Engineer: The target is Jumonji domain containing 8 from Neognathae, the group that includes most living birds, and the binder is a 117-residue nanobody.

Target sequence, possibly a single domain: MEQLNGAVAFGIAGSGSGVPFHWHGPGYSEVIFGRKRWFLYPPDKTPHFHPNETTLAWLHHTYPALPLAERPLECTLRPGEVLYFPDRWWHATLNLDTSVFISTFLG

Starting nanobody: QVQLVESGGGLVQAGDSLRLSCAASGRTSSIKFMGWFRQAPGKERERVASILISEDKIDYADSVKGRFTISRDNAKRTLYLQMNTLKPEDTAVYYCAALDSSKRLYWGQGTQVTVSS

Predicted complex (target, then binder):
Amino acid sequence: MEQLNGAVAFGIAGSGSGVPFHWHGPGYSEVIFGRKRWFLYPPDKTPHFHPNETTLAWLHHTYPALPLAERPLECTLRPGEVLYFPDRWWHATLNLDTSVFISTFLG
Amino acid sequence: QVQLVESGGGLVQAGDSLRLSCAASGRTSSIKFMGWFRQAPGKERERVASILISEDKIDYADSVKGRFTISRDNAKRTLYLQMNTLKPEDTAVYYCAALDSSKRLYWGQGTQVTVSS
């Protein structure tokens, strides 16, 4: 097992922006200002998305047509709330407001 | 780069007021967000109050709403936290933080606030 390195990243991003579906090692993400909507899939349920599509475009074009079995887990983080993303879980984000956030990567 | 220096902490009694200051120096024109955080012994750091400068929006933690007021003096490059009706639960080291347009986060060294009953 490789040694974990608790890397911390900070960000600020405008309303309507976000990160398309991807995966990496586990971590935490906290919203300090604004609201951020998260979409998650477990490692064995690859999301249907186009690689160059923004999360906003995916939400408008793909999400409404998803069968129930293909719908992601979802939550919206508000200031002071923290999301744990487990190892290799797919996730995408959409900022509902200009948001300030801290992410801590565990491995 | 940006340097942040907090001041104004001290020992006060429950019910008292205290005003914290955070003097920012360096390339302060690139700052997009500033806020106050606090950390009590044995607890994780928590957000207290913040300003999203680019949109002139302010946010407060529920525990301090109505008691604390965040403000900024742009000419003096100073962030303030007016803390009224202090409680023993407010005892902590208070930190000023700033985030610039390059997504770099800066912290001050902190100032101790101790509220005795």

What is the site like?

Analyst: It is mostly nonpolar. The target's Phe10, Gly11, Ile12, Ile32, Phe33, Gly80 and Val100 lie in strands, and its Pro79 and Thr98 in loops. Every structure and outcome here is a computed prediction, with no binding measured in the laboratory. Numbering runs sequentially along each chain, without an antibody scheme. Each step is compared with the reference, the best design so far, beginning with the starting nanobody, whose placement on the target is uncertain.

Engineer: The first step is K32L/I53F/K103T, one substitution in each binding loop, CDR1 to CDR3. How does it fare?

Analyst: It ranks lower. Two lysines lose their charge and CDR2 gains an aromatic ring, but the placement stays uncertain, so there are no reliable contacts to explain the drop.

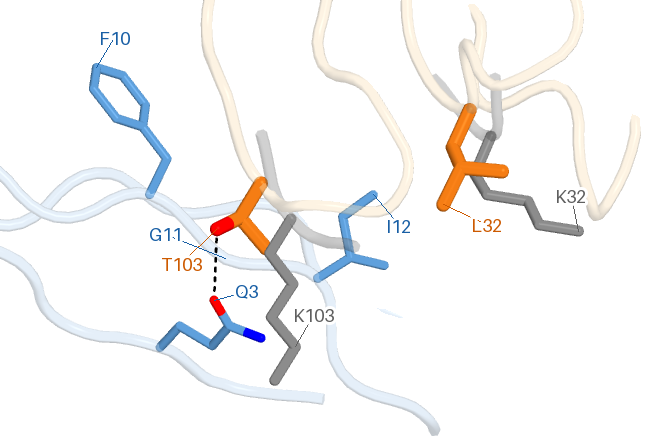
K103T and K32L near the target's Phe10, Gly11 and Ile12, with old side chains gray, new ones orange and target residues blue. The close-ups each come from a single predicted structure, whose polar contacts are dashed; the discussion ignores those that don't recur across predictions.

Engineer: What about K32L/K57R/K103E?

Analyst: That also ranks lower than the start. Position 57 in CDR2 stays positive while position 103 in CDR3 turns negative, and still no dependable pose emerges.

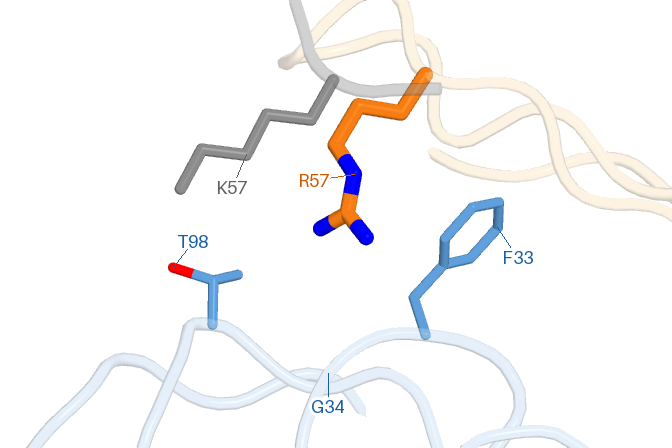
K57R beside the target's Phe33, Gly34 and Thr98.

Engineer: And I53L/K57R/K103Q?

Analyst: It ranks lower as well. Two conservative CDR2 substitutions and a neutral amide in CDR3 leave the complex unsettled, with no contacts to interpret.

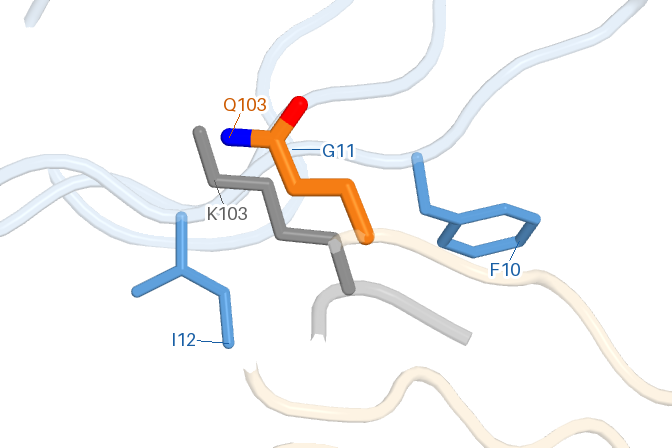
K103Q with the target's Phe10, Gly11 and Ile12.

Engineer: How does L52V/L99Y/K103V do?

Analyst: The variant ranks lower. It shortens a CDR2 side chain, puts a ring in CDR3 and makes position 103 hydrophobic. The pose remains undefined, and no single substitution can be blamed.

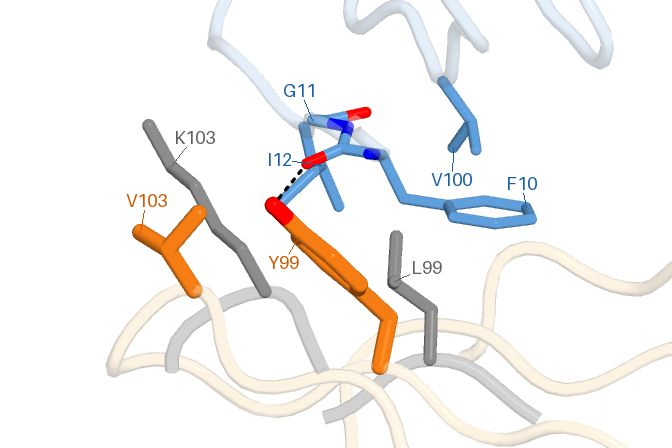
L99Y and K103V near the target's Phe10, Gly11, Ile12 and Val100.

Engineer: Next is E55T/I58T/L105M. What happens?

Analyst: It ranks far higher and becomes the reference, with all three substitutions carried forward. The nanobody now has a defined pose. Its Met105 in CDR3 rests against the target's Phe10, a natural pairing of a flexible nonpolar chain with a ring. In CDR2, Thr58 only grazes the target's Phe33, and Thr55 makes no lasting contact. The substitutions arrive together, so none gets individual credit.

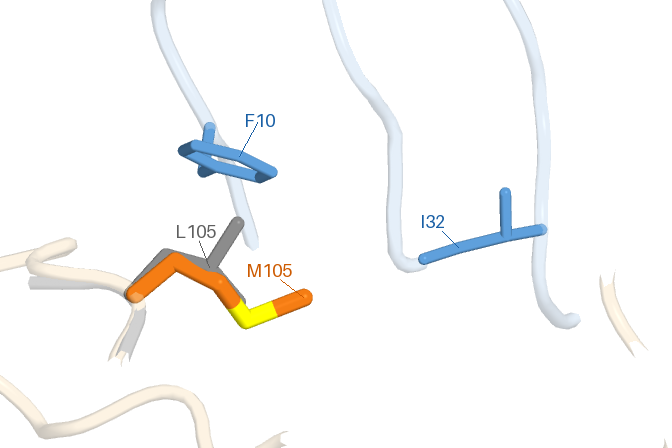
L105M with the target's Phe10 and Ile32.

Engineer: From that reference, what does F33Y/S50T/L52P do?

Analyst: It ranks far lower, and the pose is lost. In the reference, the binder's own Phe33, in CDR1, nestles against the target's Ile32, Phe33 and Val100. The binder's Ser50 brushes the first two, and its Leu52 lies against the target's Phe33 and Thr98. A hydroxyl on the ring, a branch at 50 or a backbone-restricting proline could each disturb that greasy cluster.

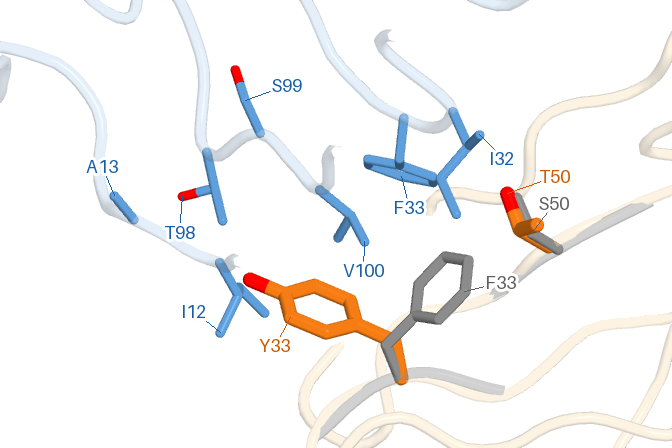
F33Y and S50T, laid onto the earlier pose, near the target's Ile12, Ile32, Phe33 and Val100.

Engineer: What about K103E alone?

Analyst: It ranks far lower. The binder's Lys103 only skims the target's Phe10, Gly11 and Ile12, whereas glutamate sits against Gly11 and hydrogen bonds to the Ile12 backbone. That looks like an improvement, so the contacts don't explain the fall. Lysine stays in the reference.

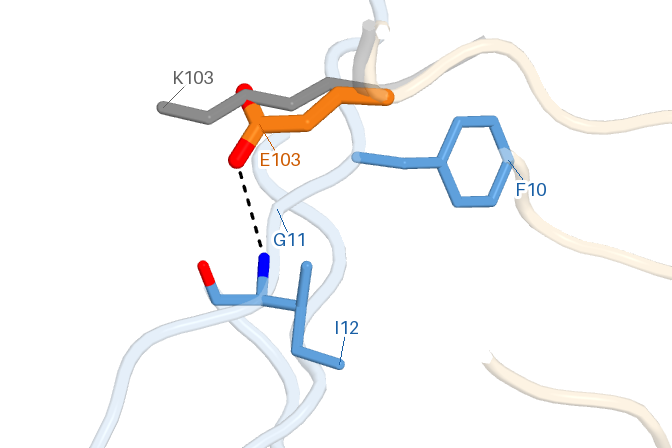
K103E alongside the target's Phe10, Gly11 and Ile12.

Engineer: How does K32W/F33I/S50W compare?

Analyst: It ranks far lower, with no reliable placement. Bulky tryptophans replace the binder's Lys32, which brushes the target's Ile12, and its small Ser50, while the ring between the target's Ile32, Phe33 and Val100 is removed. Crowding and lost packing are both plausible causes.

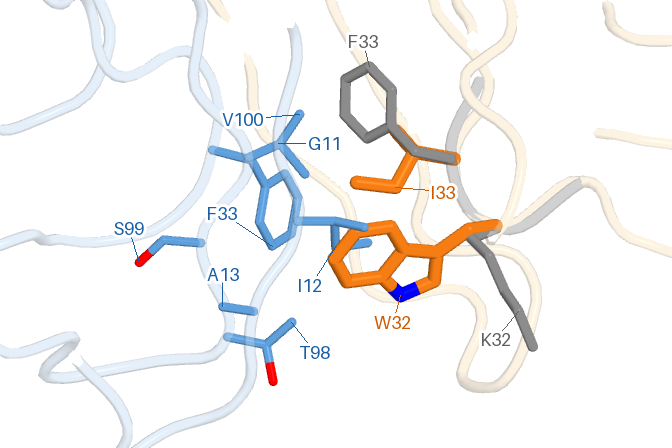
F33I and K32W, laid onto the earlier pose, near the target's Ile12, Phe33 and Val100.

Engineer: And S54D, in CDR2?

Analyst: This one ranks higher, and Asp54 joins the reference. Neither serine nor aspartate holds a contact with the target. An effect on loop shape or overall charge is possible, but the contacts give no answer.

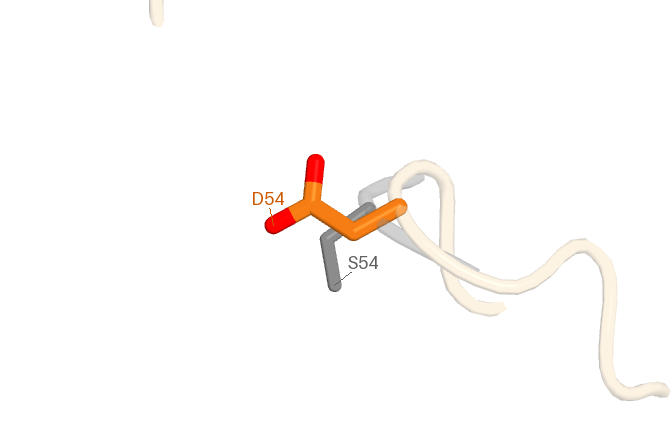
S54D, with no target residue close enough to be drawn.

Engineer: What comes of K57R/K103E/M105P?

Analyst: The design ranks far lower and loses its defined pose. The binder's Lys57 and Lys103 touch the target only lightly in the reference, but its Met105 leans on the target's Phe10. Proline has less reach and constrains the backbone, which may matter, though K103E has already been costly alone.

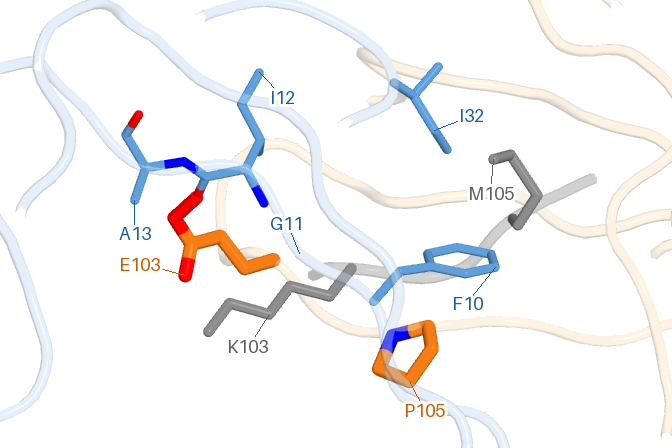
K103E and M105P near the target's Phe10, Gly11, Ile12 and Ile32.

Engineer: What does F33L do by itself?

Analyst: It ranks far lower. The binder's ring no longer meets the target's Ile32, Phe33 and Val100, and the whole placement becomes uncertain. Leucine is also hydrophobic, so the inference is that this spot needs the size or flat shape of a ring.

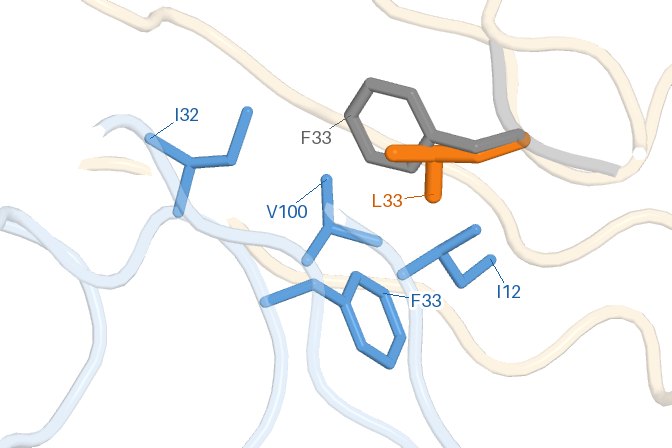
F33L, laid onto the earlier pose, among the target's Ile12, Ile32, Phe33 and Val100.

Engineer: And F33I?

Analyst: Again the variant ranks far lower, without a settled pose. Isoleucine branches closer to the backbone than leucine, but presumably it too fails to span those three target residues.

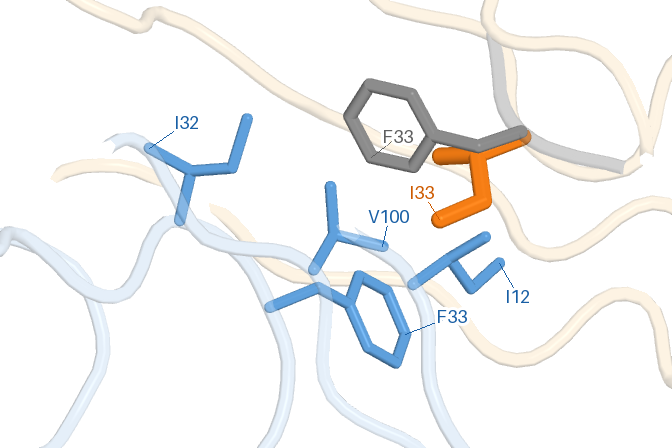
F33I, laid onto the earlier pose, with the target's Ile12, Ile32, Phe33 and Val100.

Engineer: How about S50E?

Analyst: It ranks far lower, and the pose dissolves. The binder's Ser50 sits just within reach of the target's Ile32 and Phe33. Glutamate probably forces both bulk and an unpaired charge into that nonpolar space.

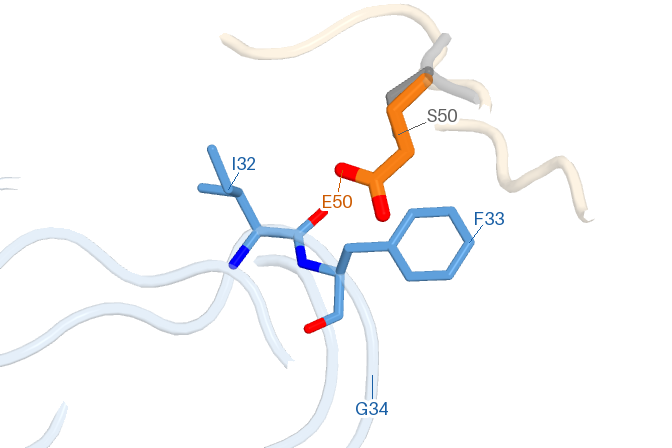
S50E, laid onto the earlier pose, by the target's Ile32, Phe33 and Gly34.

Engineer: Where does F33W/L52I/D59E land?

Analyst: It ranks lower, though it keeps a pose. The binder's Trp33 still meets the target's Ile32 and Val100 but loses the target's Phe33. Its Ile52 keeps that phenylalanine but loses Thr98. At 59 in CDR2, glutamate lies against the target's Phe33 and Pro79 just as aspartate does, and the binder's Lys103 gains contact with Gly11. The two lost contacts may account for the drop, while the surviving pose fits a preference for a ring at 33.

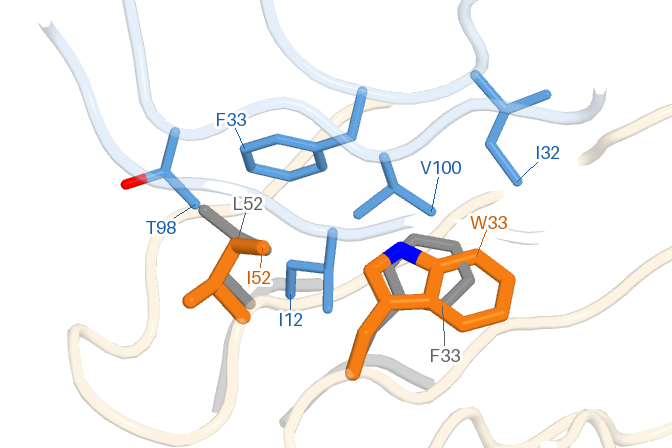
F33W and L52I with the target's Ile32, Phe33, Thr98 and Val100.

Engineer: What about S50G/L52H/L99I?

Analyst: That ranks far lower, with no trustworthy pose. Glycine removes the side chain at 50, and polar histidine replaces the leucine that meets the target's Phe33 and Thr98. Isoleucine reshapes the binder's Leu99, which rests on the target's Phe10 and Ile12. Any of these could loosen the fit.

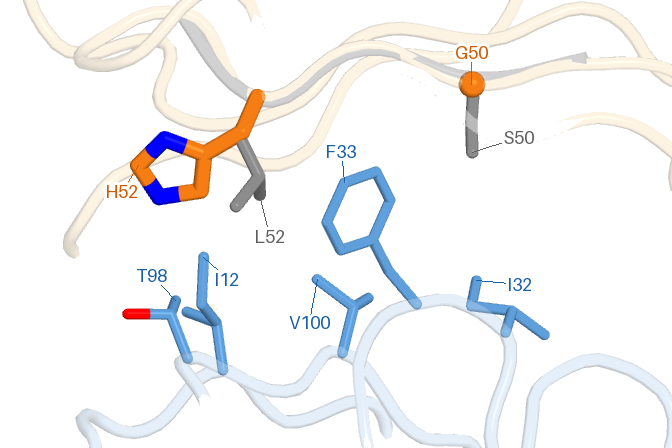
L52H and S50G, laid onto the earlier pose, near the target's Ile32, Phe33 and Thr98.

Engineer: How does T55E/K103E/M105I fare?

Analyst: It ranks higher, and all three substitutions enter the reference. Where Thr55 has no stable partner, the binder's restored Glu55 lies against the target's Thr98 and hydrogen bonds to it. Glu103 turns lysine's glancing touches into contact with the target's Gly11 and a hydrogen bond to the Ile12 backbone. Ile105 keeps methionine's contact with the target's Phe10. The binder's framework joins in too, Phe37 against the target's Ile32 and Trp107 against its Phe10.

Glu103 makes the same contacts as when K103E alone ranks far lower, so its value seems to depend on the surrounding sequence. The gain can't be assigned to one substitution.

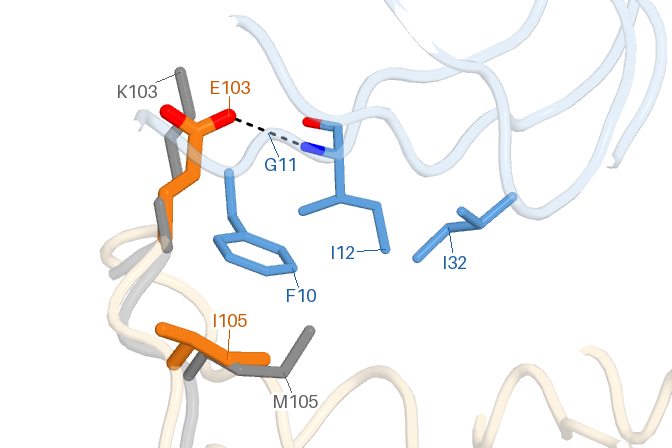
K103E and M105I with the target's Phe10, Gly11, Ile12 and Ile32.

Engineer: What happens with I51L/L52T/T58I, all in CDR2?

Analyst: The result ranks lower. Binder positions 51 and 58 only graze the target's Phe33, before and after. Thr52 keeps leucine's contact with that ring but no longer reaches the target's Thr98. Ile52 loses the same contact, which suggests that leucine's reach matters, although neither substitution is tested alone.

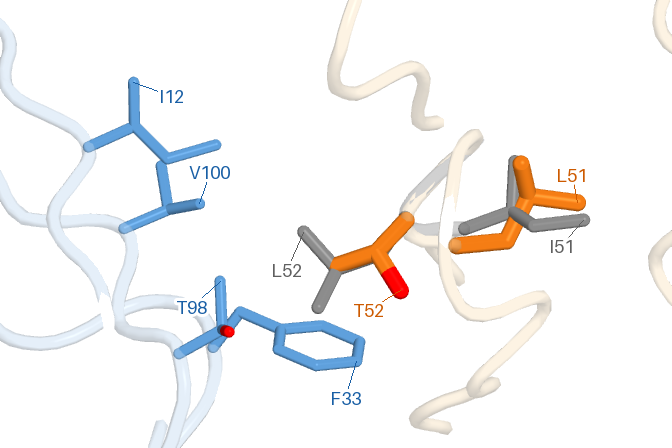
L52T and I51L near the target's Phe33, Thr98 and Val100.

Engineer: And F33L on the current reference?

Analyst: It ranks far lower here too, and the placement is again uncertain. The added contacts elsewhere apparently can't make up for losing the ring against the target's Ile32, Phe33 and Val100.

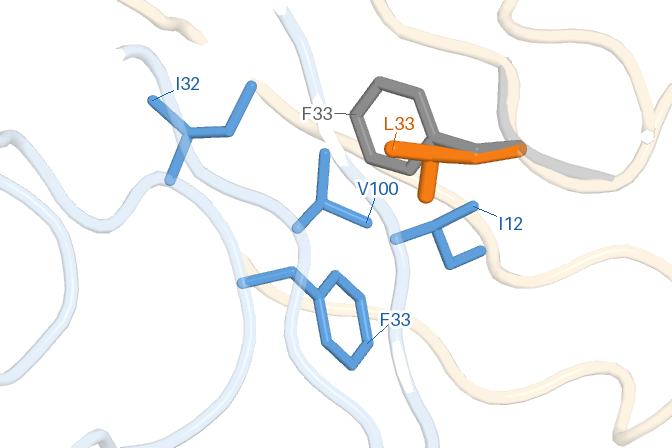
F33L, laid onto the earlier pose, beside the target's Ile12, Ile32, Phe33 and Val100.

Engineer: Which design is best overall?

Analyst: The reference established by T55E/K103E/M105I. Relative to the start it carries S54D/I58T/K103E/L105I, with position 55 back at glutamate. It ranks far higher than the start, and its interface is predicted with confidence.

Final nanobody: QVQLVESGGGLVQAGDSLRLSCAASGRTSSIKFMGWFRQAPGKERERVASILIDEDKTDYADSVKGRFTISRDNAKRTLYLQMNTLKPEDTAVYYCAALDSSERIYWGQGTQVTVSS

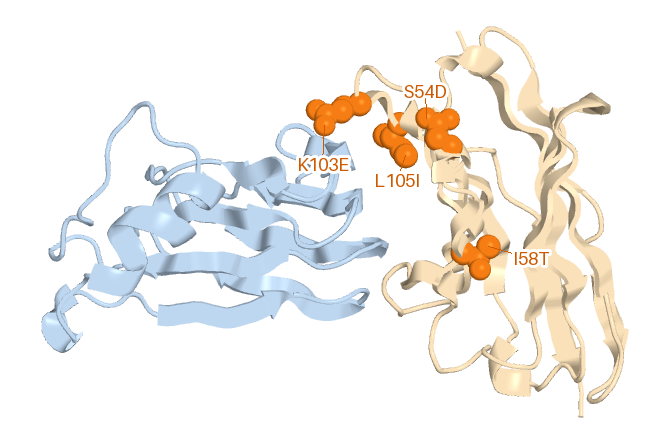
The whole final complex, with the target pale blue, the binder pale orange and side chains that differ from the start as orange spheres.

Engineer: So what does this target want from a binder?

Analyst: The predictions favor nonpolar packing with a few hydrogen bonds around it. The clearest preference is phenylalanine at binder position 33, against the target's Ile32, Phe33 and Val100. Beside it they favor a small serine at 50 and a leucine at 52 that reaches both the target's Phe33 and Thr98. The binder's Lys57 and Asp59 also flank the target's Phe33, with Asp59 extending to Pro79.

The target's Phe10 is covered by the binder's hydrophobic Leu99, Ile105 and Trp107, with Leu99 also meeting Ile12. The framework's Phe37 and Arg47 rest on the target's Ile32, and Arg47 also touches Pro79 and hydrogen bonds to its backbone. Glutamates at binder positions 55 and 103 bond to the target's Thr98 and Ile12 backbone, though Glu103 is favored only alongside Glu55 and Ile105. Aspartate is preferred to serine at 54 despite making no steady contact.

The predictions argue most directly against leucine or isoleucine at binder position 33, glutamate at 50, and K103E by itself. With less certainty, since they come only in combinations, they also disfavor bulk at 50, shorter-reaching or polar side chains at 52, and proline at 52 or 105.